# Antibody Fv designs against an Asp23/Gls24 family protein

The target was an Asp23/Gls24 family envelope stress response protein from Actinomycetes.

Target sequence: MTGNPEPAGFGELADRIAQAARDCSGVADLAAGPSGNAGTYLPGRIVRGVVLRDTEVEIHVVARYGPPLPEVAAQVQRAVAPLVPGGAVHVAIDDIVDDTVDDTVDDTATPEPSPRADPG

Starting Fv, numbered sequentially along each chain: VH: EVQLVQSGAEVKKPGASVKVSCKASGYTSLFLASYWVRQAPGQGLEWIGEIFPFTGGTNFNEKFKSRATLTVDTSTSTAYLELSSLRSEDTAVYYCARVDDRDYWGQGTLVTVSS VL: DIQMTQSPSSLSASVGDRVTITCKASQNINKFLAWFQQKPGKAPKGLIRSASTLESGVPSRFSGSGSGTDFTLTISSLQPEDFATYYCQQSNSASWTFGQGTKVEIK

A model of the two together, with the target as the first chain:
């Protein structure tokens, strides 16, 4: 494997692409695909969710609940396309999270279940 | 390792065009962009644009977009900058560069535009 | 375009001095800030990428820090070969921009 290690120069490009996706308001985070292995593999690290090919980029994200998913995908495509001009940008939305926390994403140094619950 | 070797100095008249070459040698990824920077005498660095070899896609500093053309010949690993409608303020050293495993820069090409 | 403003534009320093150069971006550029050194008549030489990652072969007296809009290059003990002009450059956007440069001169 050829876990498909990429030359080190791909690392910065992959990092830029990942950050552009994270900066999109509809995106909660990058994701690693259903098998957990989508990413750019580098010495000692992986840039999750960014797969670089010769003429295209595949990006896996977790979307925020709210905007229609096609709008989130388009937002990511618009943010990333200038970083790989002439290349295709494919966006996969692997999951959706309901992150209604405006500035309190939280305080979860330890993940505690929310007891909001309605015990019924 | 990557080495970037540029074509020699040019003297041009206003209104002409110039084409600067930048040949990459050693192992390098053709996915990563080649980019161009210029430096007028006594001035700072000015980014011109970049080209991605496989897609042929480009990004330009808007200042140059109407006059600059970037191309790549992938069979020879050579990038080209062509700048048309030259003016005296285009007198500068023109550099090609790449980010691969680190920054690589060509030696620079002096283009002098004078009447 | 993202504007990059360096401070100071020039400085005079002695061998052994600690030198600090700052670079401010007009908007968030995350960590995608590089520092270059250029001596007269030479191509620029990369020093630091991604704000703080030292390029191979660069002496450890060079360091970078910062994220967002405010970045710093530090030379912990200036050496004779460090008198040069230093440029920051953002690569966050598709249209890269350089700062105007900081000339470090011998006092």
């Amino acid at each position: 494997m050829t876990g498909n290690p990429e030359p080190a120069g791909f690392g910065e490009l992959a990092d830029r692409i990942a950050q552009a996706a994270r900066d999109c308001s509809g995106v909660a985070d990058l994701a690693a695909g259903p098998s957990g292995n989508a990413g750019t593999y580098l010495p000692g690290r992986i840039v999750r969710g960014v797969v670089l090919r010769d003429t295209e980029v595949e990006i896996h994200v977790v979307a925020r609940y709210g905007p229609p998913l096609p709008e989130v995908a388009a937002q990511v495509q618009r943010a990333v396309a200038p970083l790989v001009p002439g290349g295709a940008v494919h966006v996969a939305i692997d999951d959706i999270v309901d992150d209604t926390v405006d500035d309190t994403v939280d305080d979860t140094a330890t993940p505690e279940p929310s007891p909001r619950a309605d015990p019924g | 390792e990557v080495q970037l070797v540029q074509s020699g100095a040019e003297v041009k008249k206003p209104g002409a065009s110039v084409k600067v070459s930048c040949k990459a040698s050693g192992y390098t990824s053709l996915f990563l962009a080649s980019y161009w920077v210029r430096q007028a005498p006594g001035q700072g660095l000015e980014w011109i644009g970049e080209i991605f070899p496989f897609t042929g896609g480009t990004n330009f500093n808007e200042k140059f977009k109407s006059r600059a053309t970037l191309t790549v010949d992938t069979s020879t690993s050579t990038a080209y900058l062509e700048l048309s409608s030259l003016r005296s303020e285009d007198t500068a050293v023109y550099y090609c560069a790449r980010v691969d495993d680190r920054d690589y820069w060509g030696q620079g090409t002096l283009v002098t535009v004078s009447s | 375009d993202i504007q990059m403003t360096q401070s100071p534009s020039s400085l005079s320093a002695s061998v052994g001095d600690r030198v600090t150069i700052t670079c401010k971006a007009s908007q968030n550029i995350n960590k995608f800030l590089a520092w270059f050194q250029q001596k007269p008549g030479k191509a620029p030489k990369g020093l630091i990428r991604s704000a703080s990652t030292l390029e191979s072969g660069v002496p450890s007296r060079f360091s970078g820090s910062g994220s967002g809009t405010d970045f710093t290059l530090t030379i912990s003990s200036l050496q004779p070969e460090d008198f040069a002009t230093y440029y920051c450059q953002q690569s966050n956007s598709a249209s890269w921009t350089f700062g105007q440069g900081t000339k470090v001169e011998i006092k």

All structures and binding outcomes here are computed predictions, and none was tested by experiment.

## CDR-H2 and the target loops

The first design carried heavy-chain G57K, and the modelled interaction became far weaker. This CDR-H2 glycine had made only glancing contact with target P85 and G86, yet with lysine no reliable complex was predicted. A long side chain may not have fitted beside the target loop, or CDR-H2 may have needed a backbone shape that glycine adopts most easily. The starting Fv remained the template, the best design so far, on which each new design was built and against which it was judged.

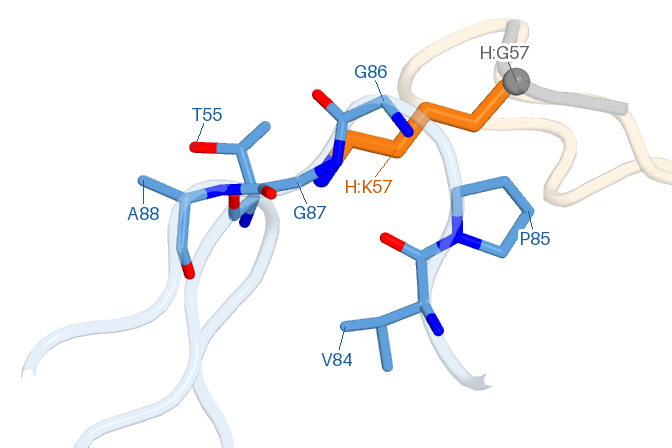
Heavy-chain G57K laid onto the template's pose near target P85, G86 and G87, with the old side chain gray, the new one orange and target residues blue. Only one of the repeated predictions is pictured each time, with dashes for its possible hydrogen bonds; the discussion ignores those that don't recur across predictions.

Heavy-chain F54G made the Fv more likely to bind, by the model. The phenylalanine had rested against target D54 and T55, whereas glycine only brushed target T55. Lost contact does not itself explain a gain, but a bulky hydrophobic ring may have been a poor neighbor for these polar residues, and glycine may have let CDR-H2 settle more comfortably. This design became the template.

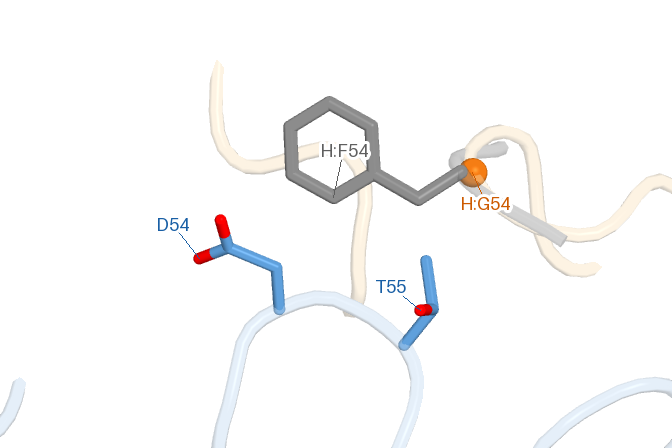
Heavy-chain F54G beside target D54 and T55.

## The helix-facing light chain and the edge of CDR-H2

The predicted effect of light-chain R49G was negative. The framework arginine had formed a salt bridge with E12 on the target helix, and glycine made no lasting contact in its place. The acidic side chain probably benefited from a positive partner, even one supplied from outside the CDRs. R49 was retained.

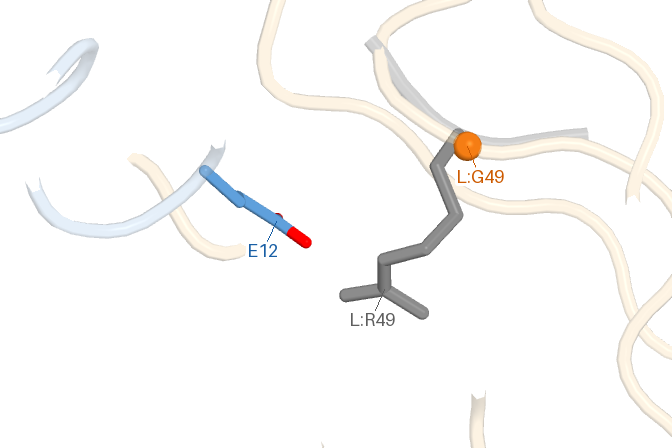
Light-chain R49G and target E12.

With light-chain N30Y, the modelled interaction stayed about the same. In the template, this CDR-L1 asparagine lay against target Q19. Tyrosine kept that contact and donated a hydrogen bond to target D23, a bond that asparagine had also made in the starting Fv. The site appeared to accept either a small or a large neutral hydrogen-bond donor, and the template was unchanged.

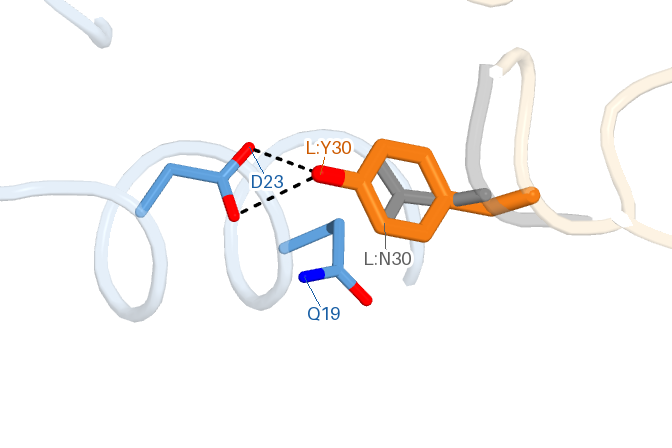
Light-chain N30Y beside target Q19 and D23.

Heavy-chain G57W left the Fv much less likely to bind, by the model. The light touch of glycine on target P85 and G86 gave way to a complex that could not be placed with confidence. A large aromatic group thus fared like the flexible, charged lysine, suggesting that the difficulty lay in space or backbone shape more than charge. The mutation was discarded.

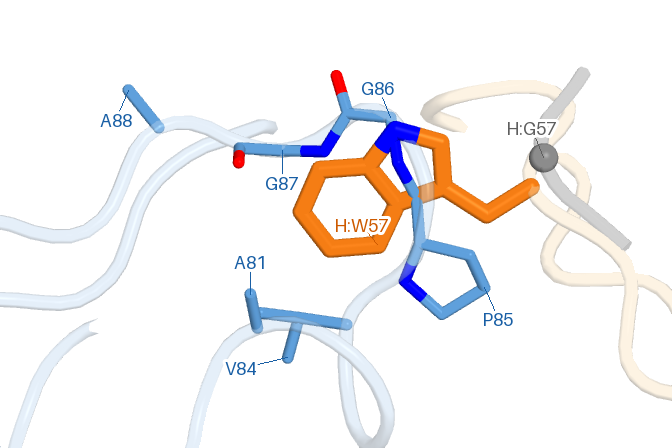
Heavy-chain G57W laid onto the template's pose near target A81 and V84 through A88.

For light-chain K31P, the predicted effect was strongly negative. The CDR-L1 lysine had lain against target D15 and formed a salt bridge with it, although it also sat near the like charge of target R45. The proline design had no dependable pose. Proline removed the charge, but it also lacks a backbone NH and restricts the chain, so distortion of the loop could have mattered as much as the lost ion pair. The template kept K31.

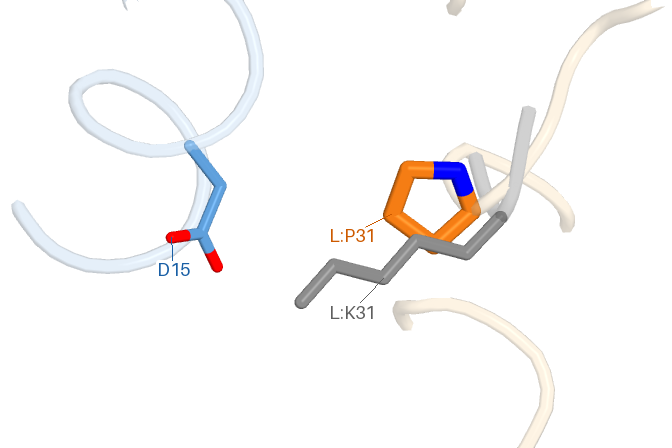
Light-chain K31P laid onto the template's pose at target D15.

Heavy-chain L32V and G57R, introduced together, made the modelled interaction far weaker. In the template, L32 of CDR-H1 sat against target G9 and F10, and G57 skirted target P85 and G86. The variant docked differently, with V32 against target P34 and R57 grazing target I96, so these contacts reflected a displaced Fv. The other substitutions at heavy-chain position 57 made arginine the likelier cause, but the two effects were not separated. Neither mutation was kept.

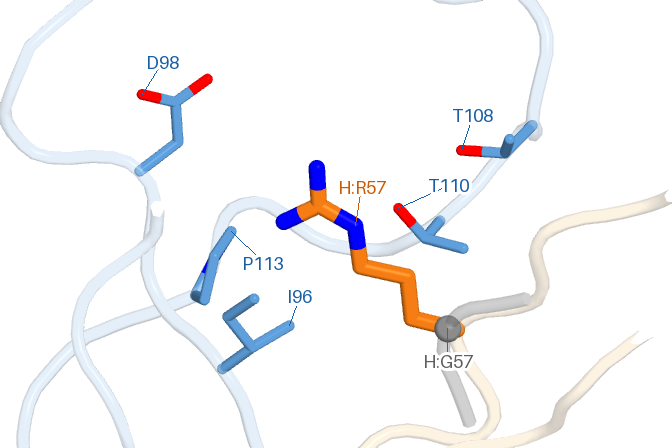
Heavy-chain G57R, with the earlier binder laid onto the new pose, among target I96, D98, T108, T110 and P113.

With heavy-chain G57A, the Fv was far less likely to bind, by the model. Only a methyl group had been added next to target P85 and G86, but no trustworthy pose remained. This pointed to a need for glycine itself, whether for its backbone freedom or for a very close approach to the target. The template still carried F54G alone.

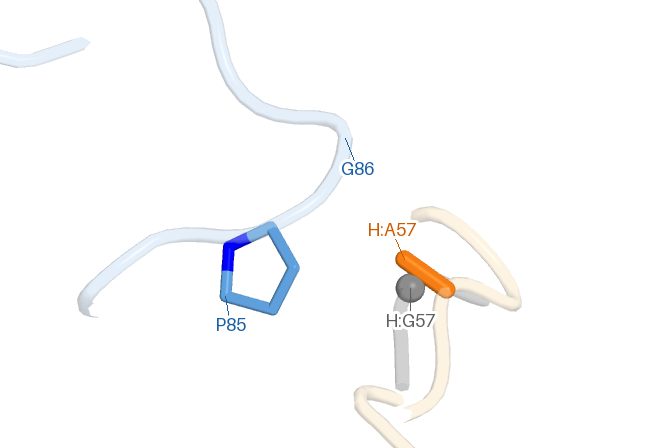
Heavy-chain G57A near target P85 and G86.

## The CDR3 loops and the start of the target helix

Light-chain W96R strengthened the modelled interaction. The CDR-L3 tryptophan had been in only marginal contact with target R16, while arginine formed a salt bridge with target E12, despite lying near the positive charge of R16. Heavy-chain D100 also shifted, trading a backbone-to-backbone hydrogen bond with target G9 for close contact with G9 and F10 and a hydrogen bond to the backbone of G11. The salt bridge between light-chain K31 and target D15 was lost. The new ion pair and the CDR-H3 rearrangement apparently outweighed these costs, and W96R joined the template.

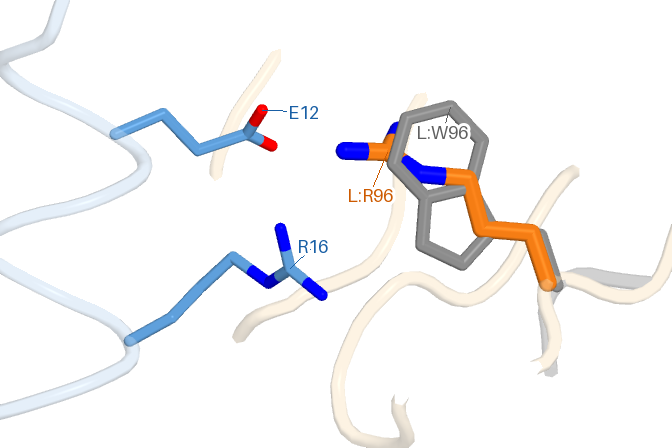
Light-chain W96R with target E12 and R16.

Heavy-chain D100S had a negative predicted effect. The CDR-H3 aspartate had nestled against target G9, F10 and E12 and accepted hydrogen bonds from the backbone of G11, E12 and L13. The first turn of a helix exposes unpaired NH groups, and a carboxylate is well suited to cap them, which probably compensated for the nearby negative charge of E12.

Serine only skimmed target A8, G9 and E12, and heavy-chain D101 lost its hydrogen bond to the target G11 backbone. New contacts from heavy-chain Y27 to target P5 and E6 did not make up the difference, so D100 stayed.

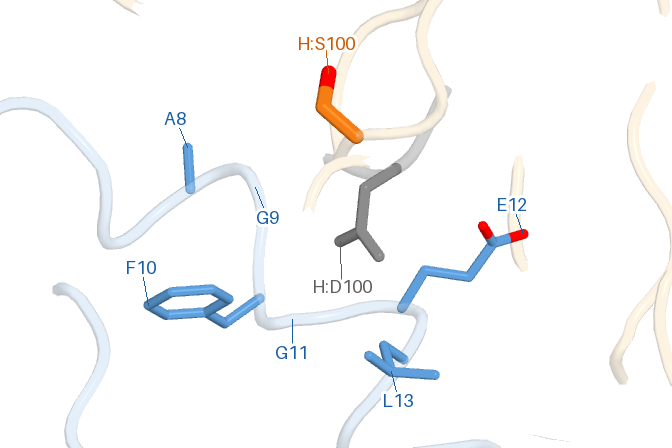
Heavy-chain D100S beside target A8 through L13.

## The rim of the interface

When heavy-chain G57Y was combined with light-chain A94L, the modelled interaction became much weaker. The glycine had bordered target P85 and G86, and the CDR-L3 alanine had rested on target P82. With both enlarged, the Fv could not be positioned reliably. Replacing G57 could have accounted for the whole result, so it remained unknown whether leucine would fit against P82. Both mutations were dropped.

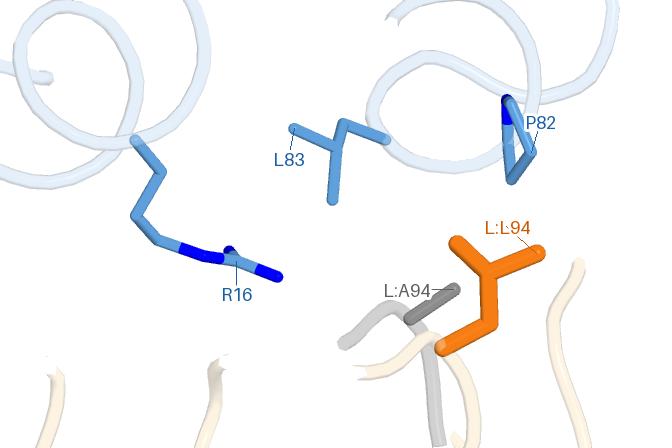
Light-chain A94L laid onto the template's pose near target R16, P82 and L83.

The predicted effect of light-chain N30D was strongly negative. In this template, asparagine touched target Q19 and hydrogen-bonded to target D23, whereas the aspartate design yielded no credible complex. Aspartate is nearly the same size but replaces a hydrogen-bond donor with a negative charge, which would be expected to repel D23. Together with the tolerance of tyrosine, this suggested that chemistry mattered more than size here. N30 was kept.

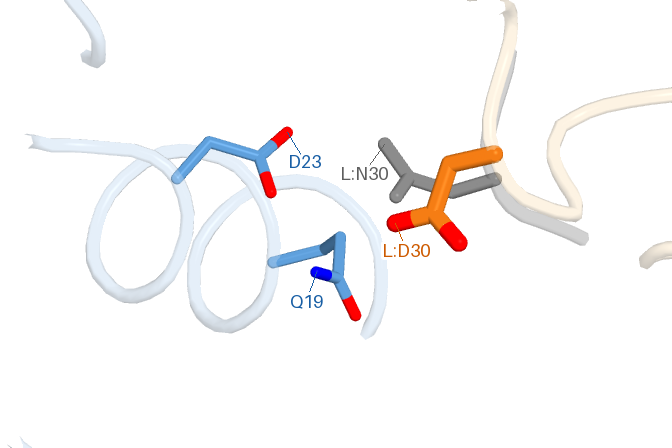
Light-chain N30D laid onto the template's pose beside target Q19 and D23.

The pair of heavy-chain mutations L30P and L32D made the Fv more likely to bind, by the model. Local contacts in CDR-H1 hardly changed: proline lay against target D54 as leucine had, and aspartate, like the leucine before it, only grazed target G9. Elsewhere, heavy-chain T28 gained a hydrogen bond to the target A8 backbone, and heavy-chain F52 reached target L13. Heavy-chain D101 exchanged a hydrogen bond to the backbone of target E12 for one to that of G9, and light-chain S91 lost its packing against target R16.

The benefit may have been indirect, with proline stiffening CDR-H1 or aspartate replacing a leucine that had little to bury against. Neither mutation was tested alone, and both entered the template.

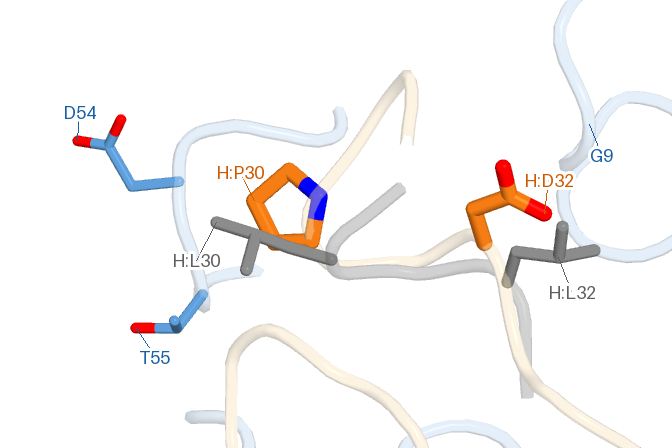
Heavy-chain L30P and L32D with target G9, D54 and T55.

Heavy-chain T55E together with light-chain K31I greatly weakened the modelled interaction. The CDR-H2 threonine had fitted against target T55 and G86 and hydrogen-bonded to the backbone of P85, while the lysine by then made only slight contact with target D15. The double mutant had no well-defined pose. Glutamate would be a poor partner for a backbone carbonyl, making it a plausible cause, but a cost from isoleucine in CDR-L1 could not be excluded. The template was left as it was.

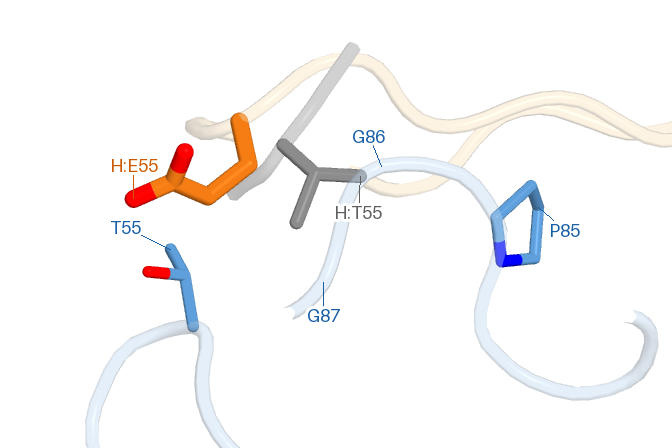
Heavy-chain T55E laid onto the template's pose near target T55, P85, G86 and G87.

## The interface as a whole

The best design carried heavy-chain L30P, L32D and F54G with light-chain W96R. Its interface was confidently predicted, and by the model it was far more likely to bind than the starting Fv.

Final Fv: VH: EVQLVQSGAEVKKPGASVKVSCKASGYTSPFDASYWVRQAPGQGLEWIGEIFPGTGGTNFNEKFKSRATLTVDTSTSTAYLELSSLRSEDTAVYYCARVDDRDYWGQGTLVTVSS VL: DIQMTQSPSSLSASVGDRVTITCKASQNINKFLAWFQQKPGKAPKGLIRSASTLESGVPSRFSGSGSGTDFTLTISSLQPEDFATYYCQQSNSASRTFGQGTKVEIK

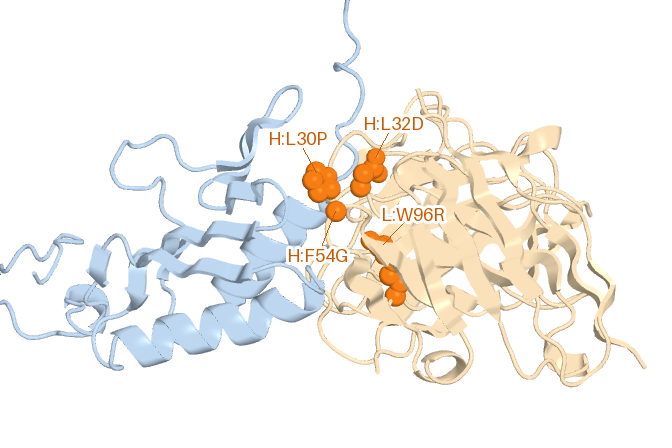
The final complex, with the target pale blue, the binder pale orange and side chains that differ from the start shown as orange spheres.

At the start of the target helix, the predictions favored a carboxylate at heavy-chain position 100 to engage the G11–L13 backbone, and arginine at light-chain positions 49 and 96, each of which paired with target E12 in at least one model. Farther along the helix, light-chain F32 covered target D15, R16 and Q19, and light-chain position 30 suited a neutral donor facing target D23.

The main hydrophobic contacts came from heavy-chain F31, against target L13, L52, V57 and V84, and heavy-chain F52, against target L13 and P85, although neither was varied. Around them, the predictions favored glycine at heavy-chain positions 54 and 57 and the P30/D32 pair in CDR-H1, with heavy-chain T55 retained as a small hydrogen-bonding residue beside target P85.

The changes to avoid, by the model, were any side chain at heavy-chain position 57, an acidic residue at light-chain position 30, proline at light-chain position 31, the combination of heavy-chain T55E and light-chain K31I, and loss of the charged side chains at heavy-chain position 100 or light-chain position 49.